# A nanobody against the helical face of a BolA family regulator

The nanobody covered a mostly helical surface on a BolA family transcriptional regulator from Gammaproteobacteria, where lysines lay among hydrophobic and aromatic side chains beside a short stretch of strand. All structures and effects on binding described here were computed, and none was tested by experiment.

Target sequence: MLDKNIKKILEDNINEAVVEVTGDGSKYTVKIISDVFTGKSKLARHKIIYSYLNKYIQSGEIHALTIISMTKNEISDYS

Starting nanobody: QVQLVESGGGLVQPGGRLRLSCAASGFTSGLLAMQWYRQSPGTERELVAAIMLLDGDLDYGDSVKGRFTISRDNAKTTVYLEMNSLKPEDTATYYCSAMRGSVDYWGRGTQVTVSS

Predicted complex (target, then binder):
């Protein structure tokens, strides 16, 4: 399942990341919590995640990718 | 390759408005994001606005939030920056940038000067 691969790639490469991935086989939503995002703009956070998933984006396996990135302090903003 | 051409810069009085355009050409399929940066002499280049093309999400610099709006045309080949309530501190060279794959492409920039 590609969602499991996305989760593993992001958790393996982003320090102390907690990742949840949902998707329908072509469109995916990634929720990711890591303090590496501290002080980074939304664009910068998107680019970090794109860099690890570039292979799947370029192959067309990911057609749409919604990214919800947060630090631990930001979690309450989404609950 | 992706080529980016900015237009719409100029001299405007404080409180005025401008609309910048960035036309993308070349191999534009697969663009992931398009963004506006600005730089004044003696400063680092700073993000003004971005549109993430895979989910439509937007990002704005704190100093321009509520005054500037990024948008794109229906064909996804041109991105705009509507700049309202312009201030002298908005004076800078404005650069369009686009991300394809792991590569960022840059335009030559357009000058915006806000002065009475």
């Amino acid at each position: 399942m590609l969602d499991k691969n996305i989760k593993k790639i992001l958790e393996d490469n982003i320090n102390e990341a907690v990742v949840e991935v949902t998707g329908d086989g072509s469109k995916y939503t990634v929720k990711i919590i890591s303090d590496v995002f501290t002080g980074k703009s939304k664009l910068a956070r998107h680019k970090i995640i794109y860099s690890y998933l570039n292979k799947y984006i370029q192959s067309g396996e990911i057609h749409a990718l919604t990214i919800i990135s947060m630090t631990k302090n930001e979690i309450s903003d989404y609950s | 390759q992706v080529q980016l051409v900015e237009s719409g810069g100029g001299l405007v009085q404080p409180g005025g408005r401008l609309r910048l355009s960035c036309a993308a050409s070349g191999f534009t399929s697969g663009l992931l994001a398009m963004q506006w940066y600005r730089q004044s002499p003696g400063t680092e280049r700073e993000l003004v606005a971005a549109i993430m093309l895979l989910d439509g999400d937007l990002d704005y610099g704190d100093s321009v939030k509520g005054r500037f709006t990024i948008s794109r045309d229906n064909a996804k080949t041109t991105v705009y920056l509507e700049m309202n309530s312009l201030k002298p501190e908005d004076t800078a060279t404005y650069y369009c940038s686009a991300m394809r794959g792991s590569v960022d492409y840059w335009g030559r920039g357009t000058q915006v000067t806000v002065s009475s």

Residues are numbered sequentially along each chain, without an antibody numbering scheme. All substitutions were in the binder, and each variant was built on and compared with the incumbent, the best design up to that point.

## The helical face and the three CDR loops

The first variant changed Met52 to Phe and Leu54 to Ile in CDR2. Met52 had rested against target Lys42, Leu43 and His46, and Leu54 against target Ile57 and Leu65. Affinity was estimated to be far lower than the incumbent's. Phe52 kept the same partners, Ile54 traded target Ile57 for Ala64, and binder Asp55 lost its hydrogen bonds to target His46 and the Ile67 backbone.

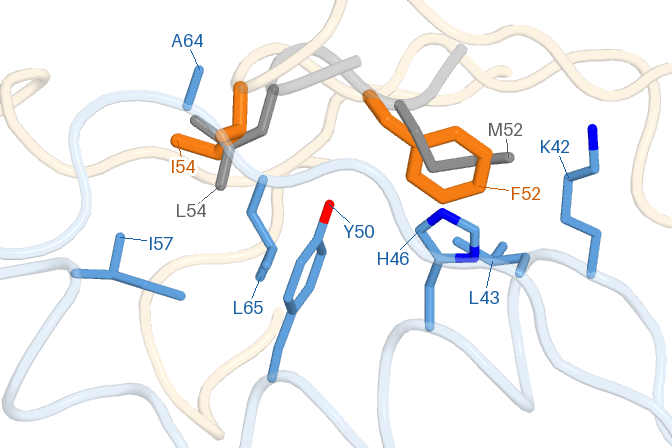
Met52 to Phe and Leu54 to Ile, with old side chains gray, new ones orange, and target residues including His46 and Leu65 blue. Each close-up shows one of several predicted models, with close polar atoms joined by dashes; the text goes by what most predictions agree on, which may be fewer bonds.

Met52 to Phe was next paired with Met99 to Phe in CDR3, where methionine had touched target Lys47 and Tyr50. This variant was predicted to bind tighter and became the incumbent. Both rings kept the methionines' partners, and binder Ser102 gained a hydrogen bond to target Ser51. The same Asp55 bonds disappeared, which pointed to Ile54 as the likelier cause of the earlier loss, although neither phenylalanine was tested alone.

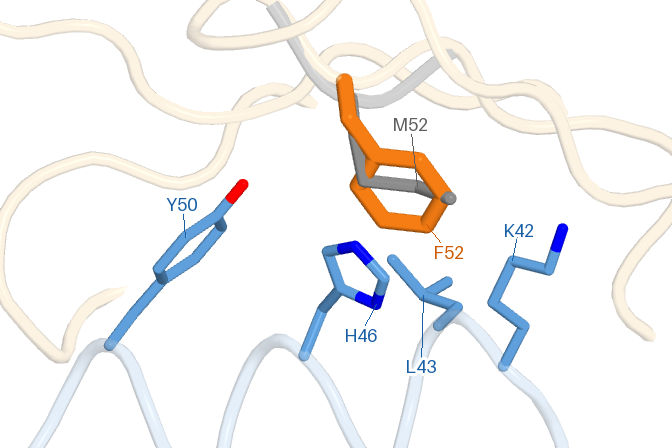
Met52 to Phe beside target Lys42, Leu43, His46 and Tyr50.

Leu32 to Thr altered a CDR1 residue lying against target Tyr50 and Ile57. The result was a stronger predicted binder and was carried forward. Thr32 retained both contacts, the binder's Gly30 backbone bonded to target Gln58, and binder Leu54 gained contact with target Ala64 and a backbone hydrogen bond with Leu65. The smaller side chain may have let both loops settle closer.

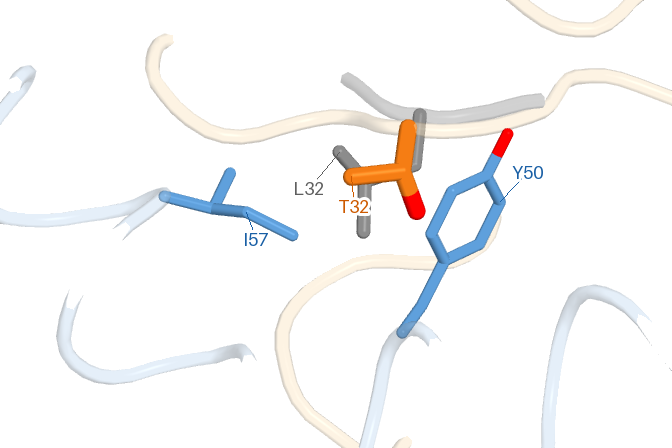
Leu32 to Thr against target Tyr50 and Ile57.

## Around target Lys42 and Tyr50

Ala33 to Gly came with Asp57 to Asn. Ala33 had grazed target Leu43 and Tyr50, while Asp57 had formed a salt bridge with target Lys42. Affinity was expected to fall sharply. Gly33 made no stable contact, Asn57 only brushed target Lys42 and His46, and binder Arg100 and Ser102 lost their hydrogen bonds to target Gln58 and Ser51. Lost charge or a looser backbone could have been responsible.

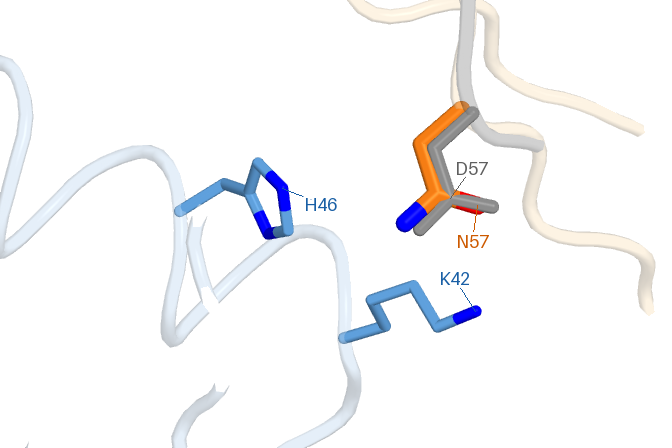
Asp57 to Asn near target Lys42 and His46.

Thr32 to Glu was combined with Asp59 to Gly. Thr32 had touched target Tyr50 and Ile57, and Asp59 had met target Lys42 and bonded to the Leu43 backbone. According to the prediction, this variant bound much worse. Glu32 kept its neighbors, Gly59 lost contact, and binder Arg100 lost its hydrogen bond. Charge beside a hydrophobic patch was a plausible cost, inseparable here from the removal of Asp59.

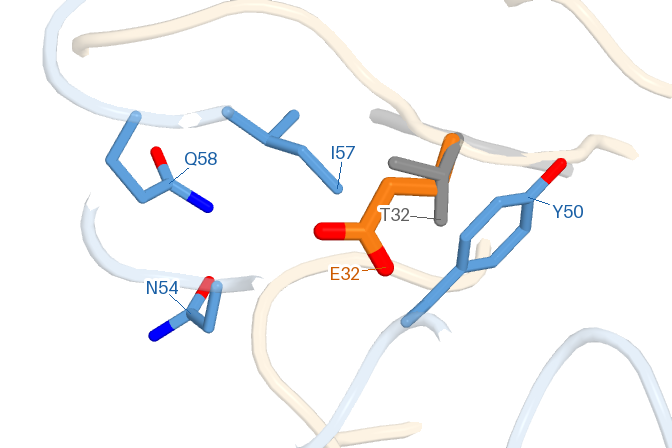
Thr32 to Glu among target Tyr50, Asn54, Ile57 and Gln58.

Asp55 to Ser and Asp57 to Glu changed residues that had, respectively, leaned on target Leu65 and Thr66 and paired with target Lys42. Estimated affinity rose, and this variant became the incumbent. Glu57 preserved the salt bridge, while Ser55 scarcely reached the strand. Binder Ala50, Leu58 and Asp59 lost interactions around target Lys42 and Leu43, so the contacts did not explain the gain.

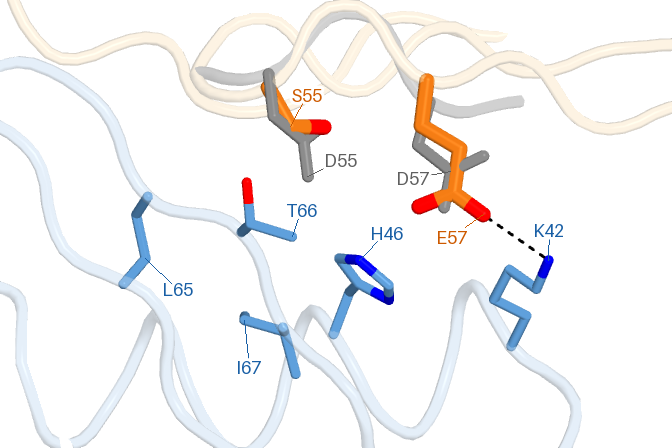
Asp55 to Ser and Asp57 to Glu near target Lys42, Leu65 and Thr66.

## The helix from target His46 to Gln58

Gly30 to Ser accompanied the reversion of Thr32 to Leu. Gly30 had lightly touched target Ile57 and Gln58, and Thr32 had sat against target Tyr50 and Ile57. Against the incumbent, modelled binding was far weaker. Ser30 bonded to target Gln58 as binder Arg100 lost that bond, and Leu32 kept the same partners. Given the earlier preference for threonine, the reversion probably contributed.

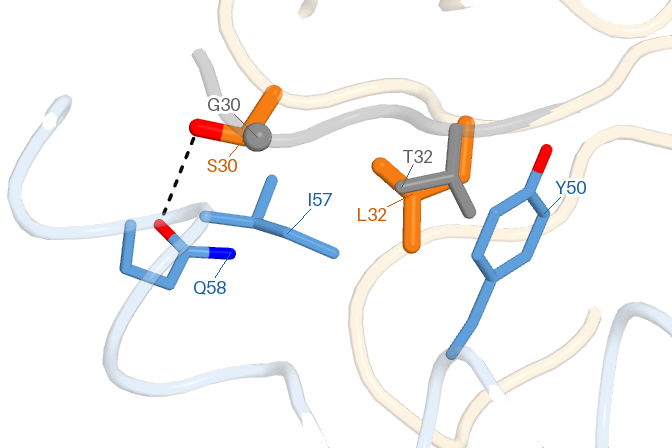
Gly30 to Ser and Thr32 to Leu beside target Tyr50, Ile57 and Gln58.

Phe52 to Asn and Ser102 to His replaced the ring against target Lys42, Leu43 and His46 and the serine bonded to target Ser51. This gave a much weaker predicted binder. Asn52 formed hydrogen bonds to target His46 and Tyr50, His102 only skimmed target Ser51, and binder Phe99 left target Tyr50. The new polar bonds apparently could not offset the combined losses.

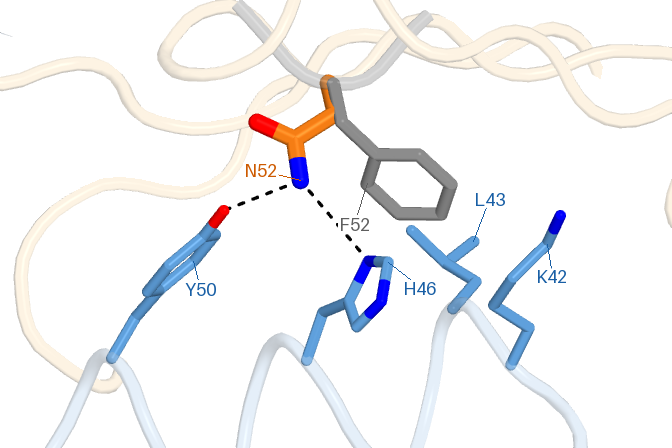
Phe52 to Asn among target Lys42, Leu43, His46 and Tyr50.

Ser102 to Gln changed only the hydrogen-bond partner of target Ser51. Affinity was expected to stay about the same, and the incumbent was kept. Gln102 touched target Ser51 without bonding to it, suggesting that the bond was dispensable.

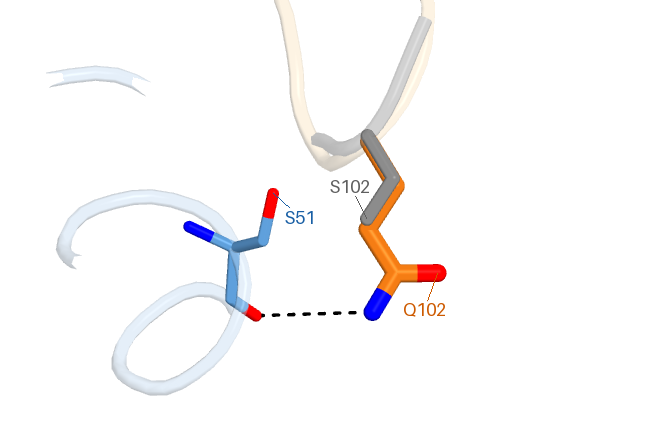
Ser102 to Gln beside target Ser51.

## CDR2 and the target strand

Leu54 to Ile was paired with Ser55 to Asn. Leu54 had contacted target Ile57, Ala64 and Leu65, bonding backbone to backbone with the last, while Ser55 had grazed target Leu65 and Thr66. The prediction was for much worse binding. Asn55 bonded to both strand residues, but Ile54 lost the backbone bond and exchanged target Ile57 for Tyr50. Isoleucine, which branches close to the backbone, was again suspect.

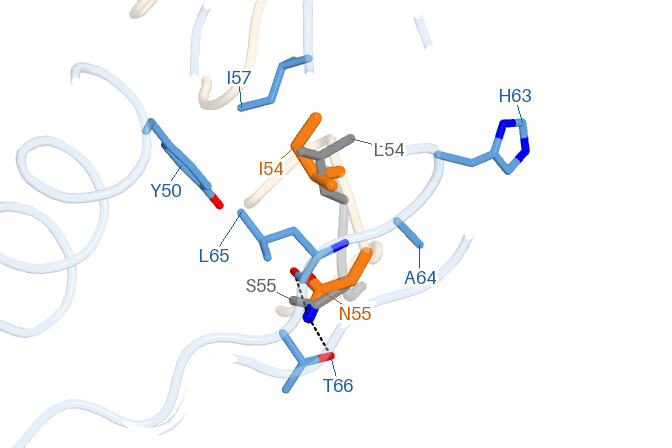
Leu54 to Ile and Ser55 to Asn near target Ile57, Ala64, Leu65 and Thr66.

Ser55 to Met and Glu57 to Trp replaced a light strand contact and the salt bridge to target Lys42. Estimated affinity fell far below the incumbent's. Met55 reached a patch including target Tyr50, Ile57 and Ile62, and Trp57 covered target Lys42, Leu43 and His46. The added bulk seemingly did not repay the loss of the salt bridge and binder Leu54's backbone bond.

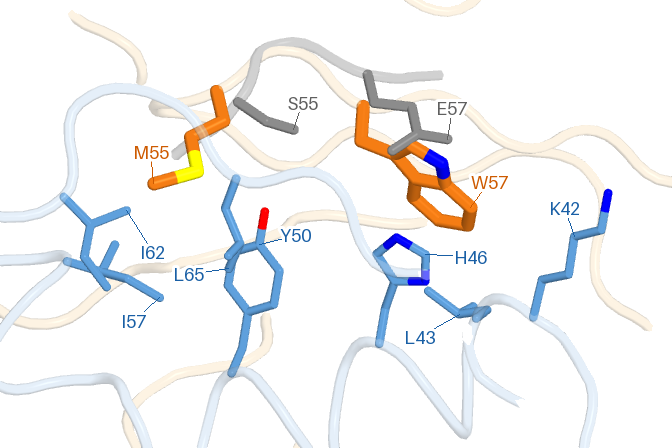
Ser55 to Met and Glu57 to Trp near target Lys42, His46 and Ile62, with the old binder laid onto the new pose.

## Target Lys47 and the wider interface

Asp59 to Glu came with Asp104 to Trp. Asp59 had brushed target Lys42, and Asp104 had formed a salt bridge with target Lys47. The variant was computed to bind far more weakly. No reliable pose emerged, so new contacts could not be assigned, though removing the acid at binder position 104 was a plausible cause.

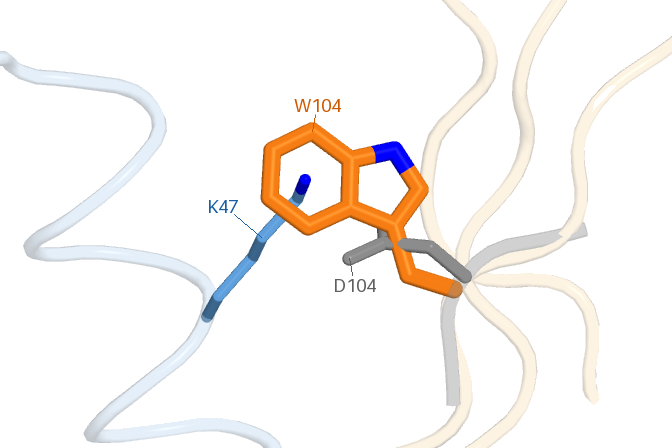
Asp104 to Trp near target Lys47, with the variant laid onto the earlier design's pose.

Ser55 to Gly and Phe99 to Met altered the light strand contact and the ring against target Lys47 and Tyr50. A much weaker binder was predicted. Gly55 made a backbone bond with target Leu65, and Met99 added target Leu43. Binder Glu57, however, gave up its salt bridge for bonds to target His46 and the Ile67 backbone. That shift or the missing ring may have mattered.

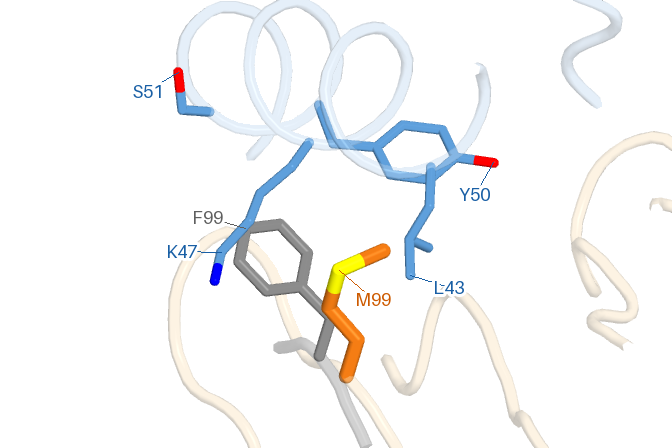
Phe99 to Met among target Leu43, Lys47, Tyr50 and Ser51.

Asp104 to Gln, on its own, neutralized the partner of target Lys47. Affinity was expected to drop steeply. Gln104 hardly reached the lysine, and binder Ser102 lost its hydrogen bond. This was the clearest sign that the salt bridge supported binding.

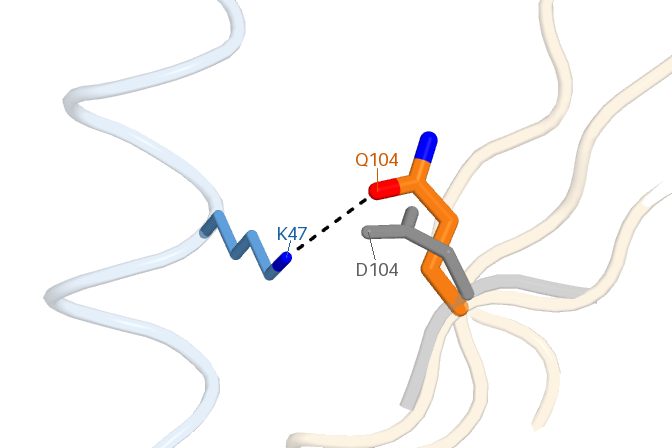
Asp104 to Gln beside target Lys47.

Leu54 to Val shortened the side chain spanning target Ile57, Ala64 and Leu65. According to the prediction, the variant bound far worse. Val54 retained only target Ala64 and lost the backbone bond, while binder Thr32 slipped off target Ile57. Together with the isoleucine variants, this suggested that the site favored leucine's reach and shape.

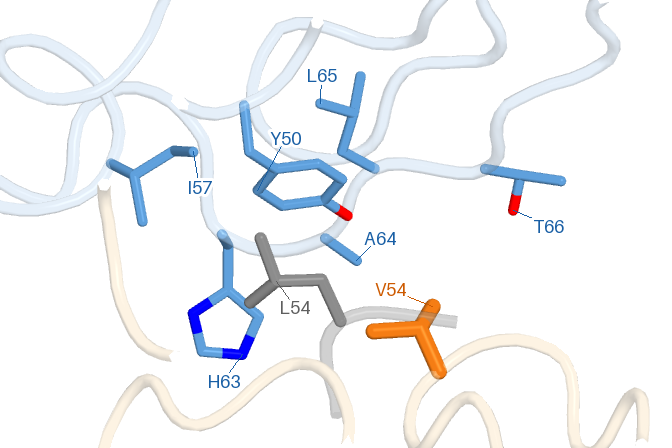
Leu54 to Val near target Ile57, Ala64 and Leu65.

Arg100 to Leu and Asp104 to Trp replaced the hydrogen-bond partner of target Gln58 and the salt-bridge partner of target Lys47. Affinity was estimated to be far lower than the incumbent's. The pose was too uncertain to interpret. Losing Asp104 might have sufficed, leaving the role of Arg100 unresolved.

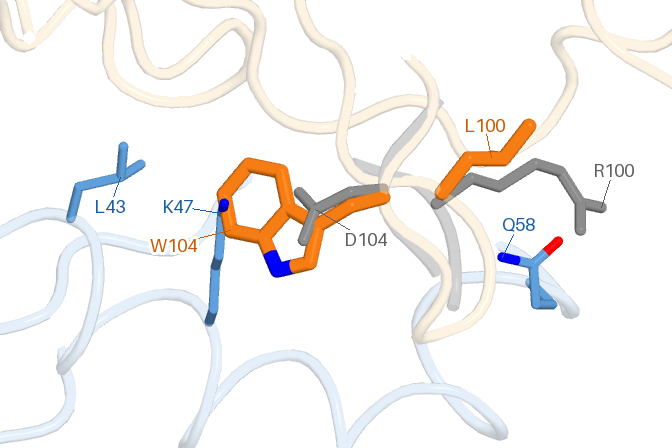
Arg100 to Leu and Asp104 to Trp near target Leu43, Lys47 and Gln58, with the variant laid onto the earlier design's pose.

## The interface as a whole

The best design carried Leu32 to Thr, Met52 to Phe, Asp55 to Ser, Asp57 to Glu and Met99 to Phe. It was predicted to bind far better than the start, with a confidently modelled interface.

Final nanobody: QVQLVESGGGLVQPGGRLRLSCAASGFTSGLTAMQWYRQSPGTERELVAAIFLLSGELDYGDSVKGRFTISRDNAKTTVYLEMNSLKPEDTATYYCSAFRGSVDYWGRGTQVTVSS

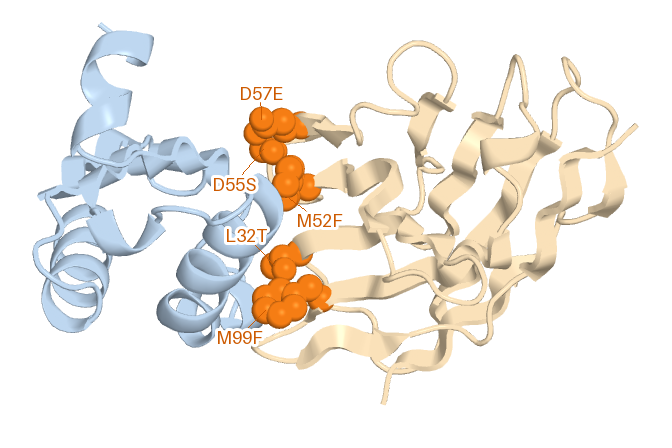
The final complex, with the target pale blue, the binder pale orange and side chains that differ from the start as orange spheres.

The predictions favored well-fitted hydrophobic contacts flanked by acids facing the target's lysines. Single substitutions supported binder Thr32 against target Tyr50 and Ile57, binder Leu54 against the strand, and binder Asp104 opposite target Lys47. Paired substitutions supported, less directly, phenylalanines at binder positions 52 and 99 along the helix, and binder Glu57 opposite target Lys42 with Ser55 nearby. Binder position 102 tolerated glutamine. The predictions argued against removing either salt-bridging acid, placing valine or isoleucine at binder position 54, enlarging binder residue 32, or giving up established contacts for extra bulk or hydrogen bonds.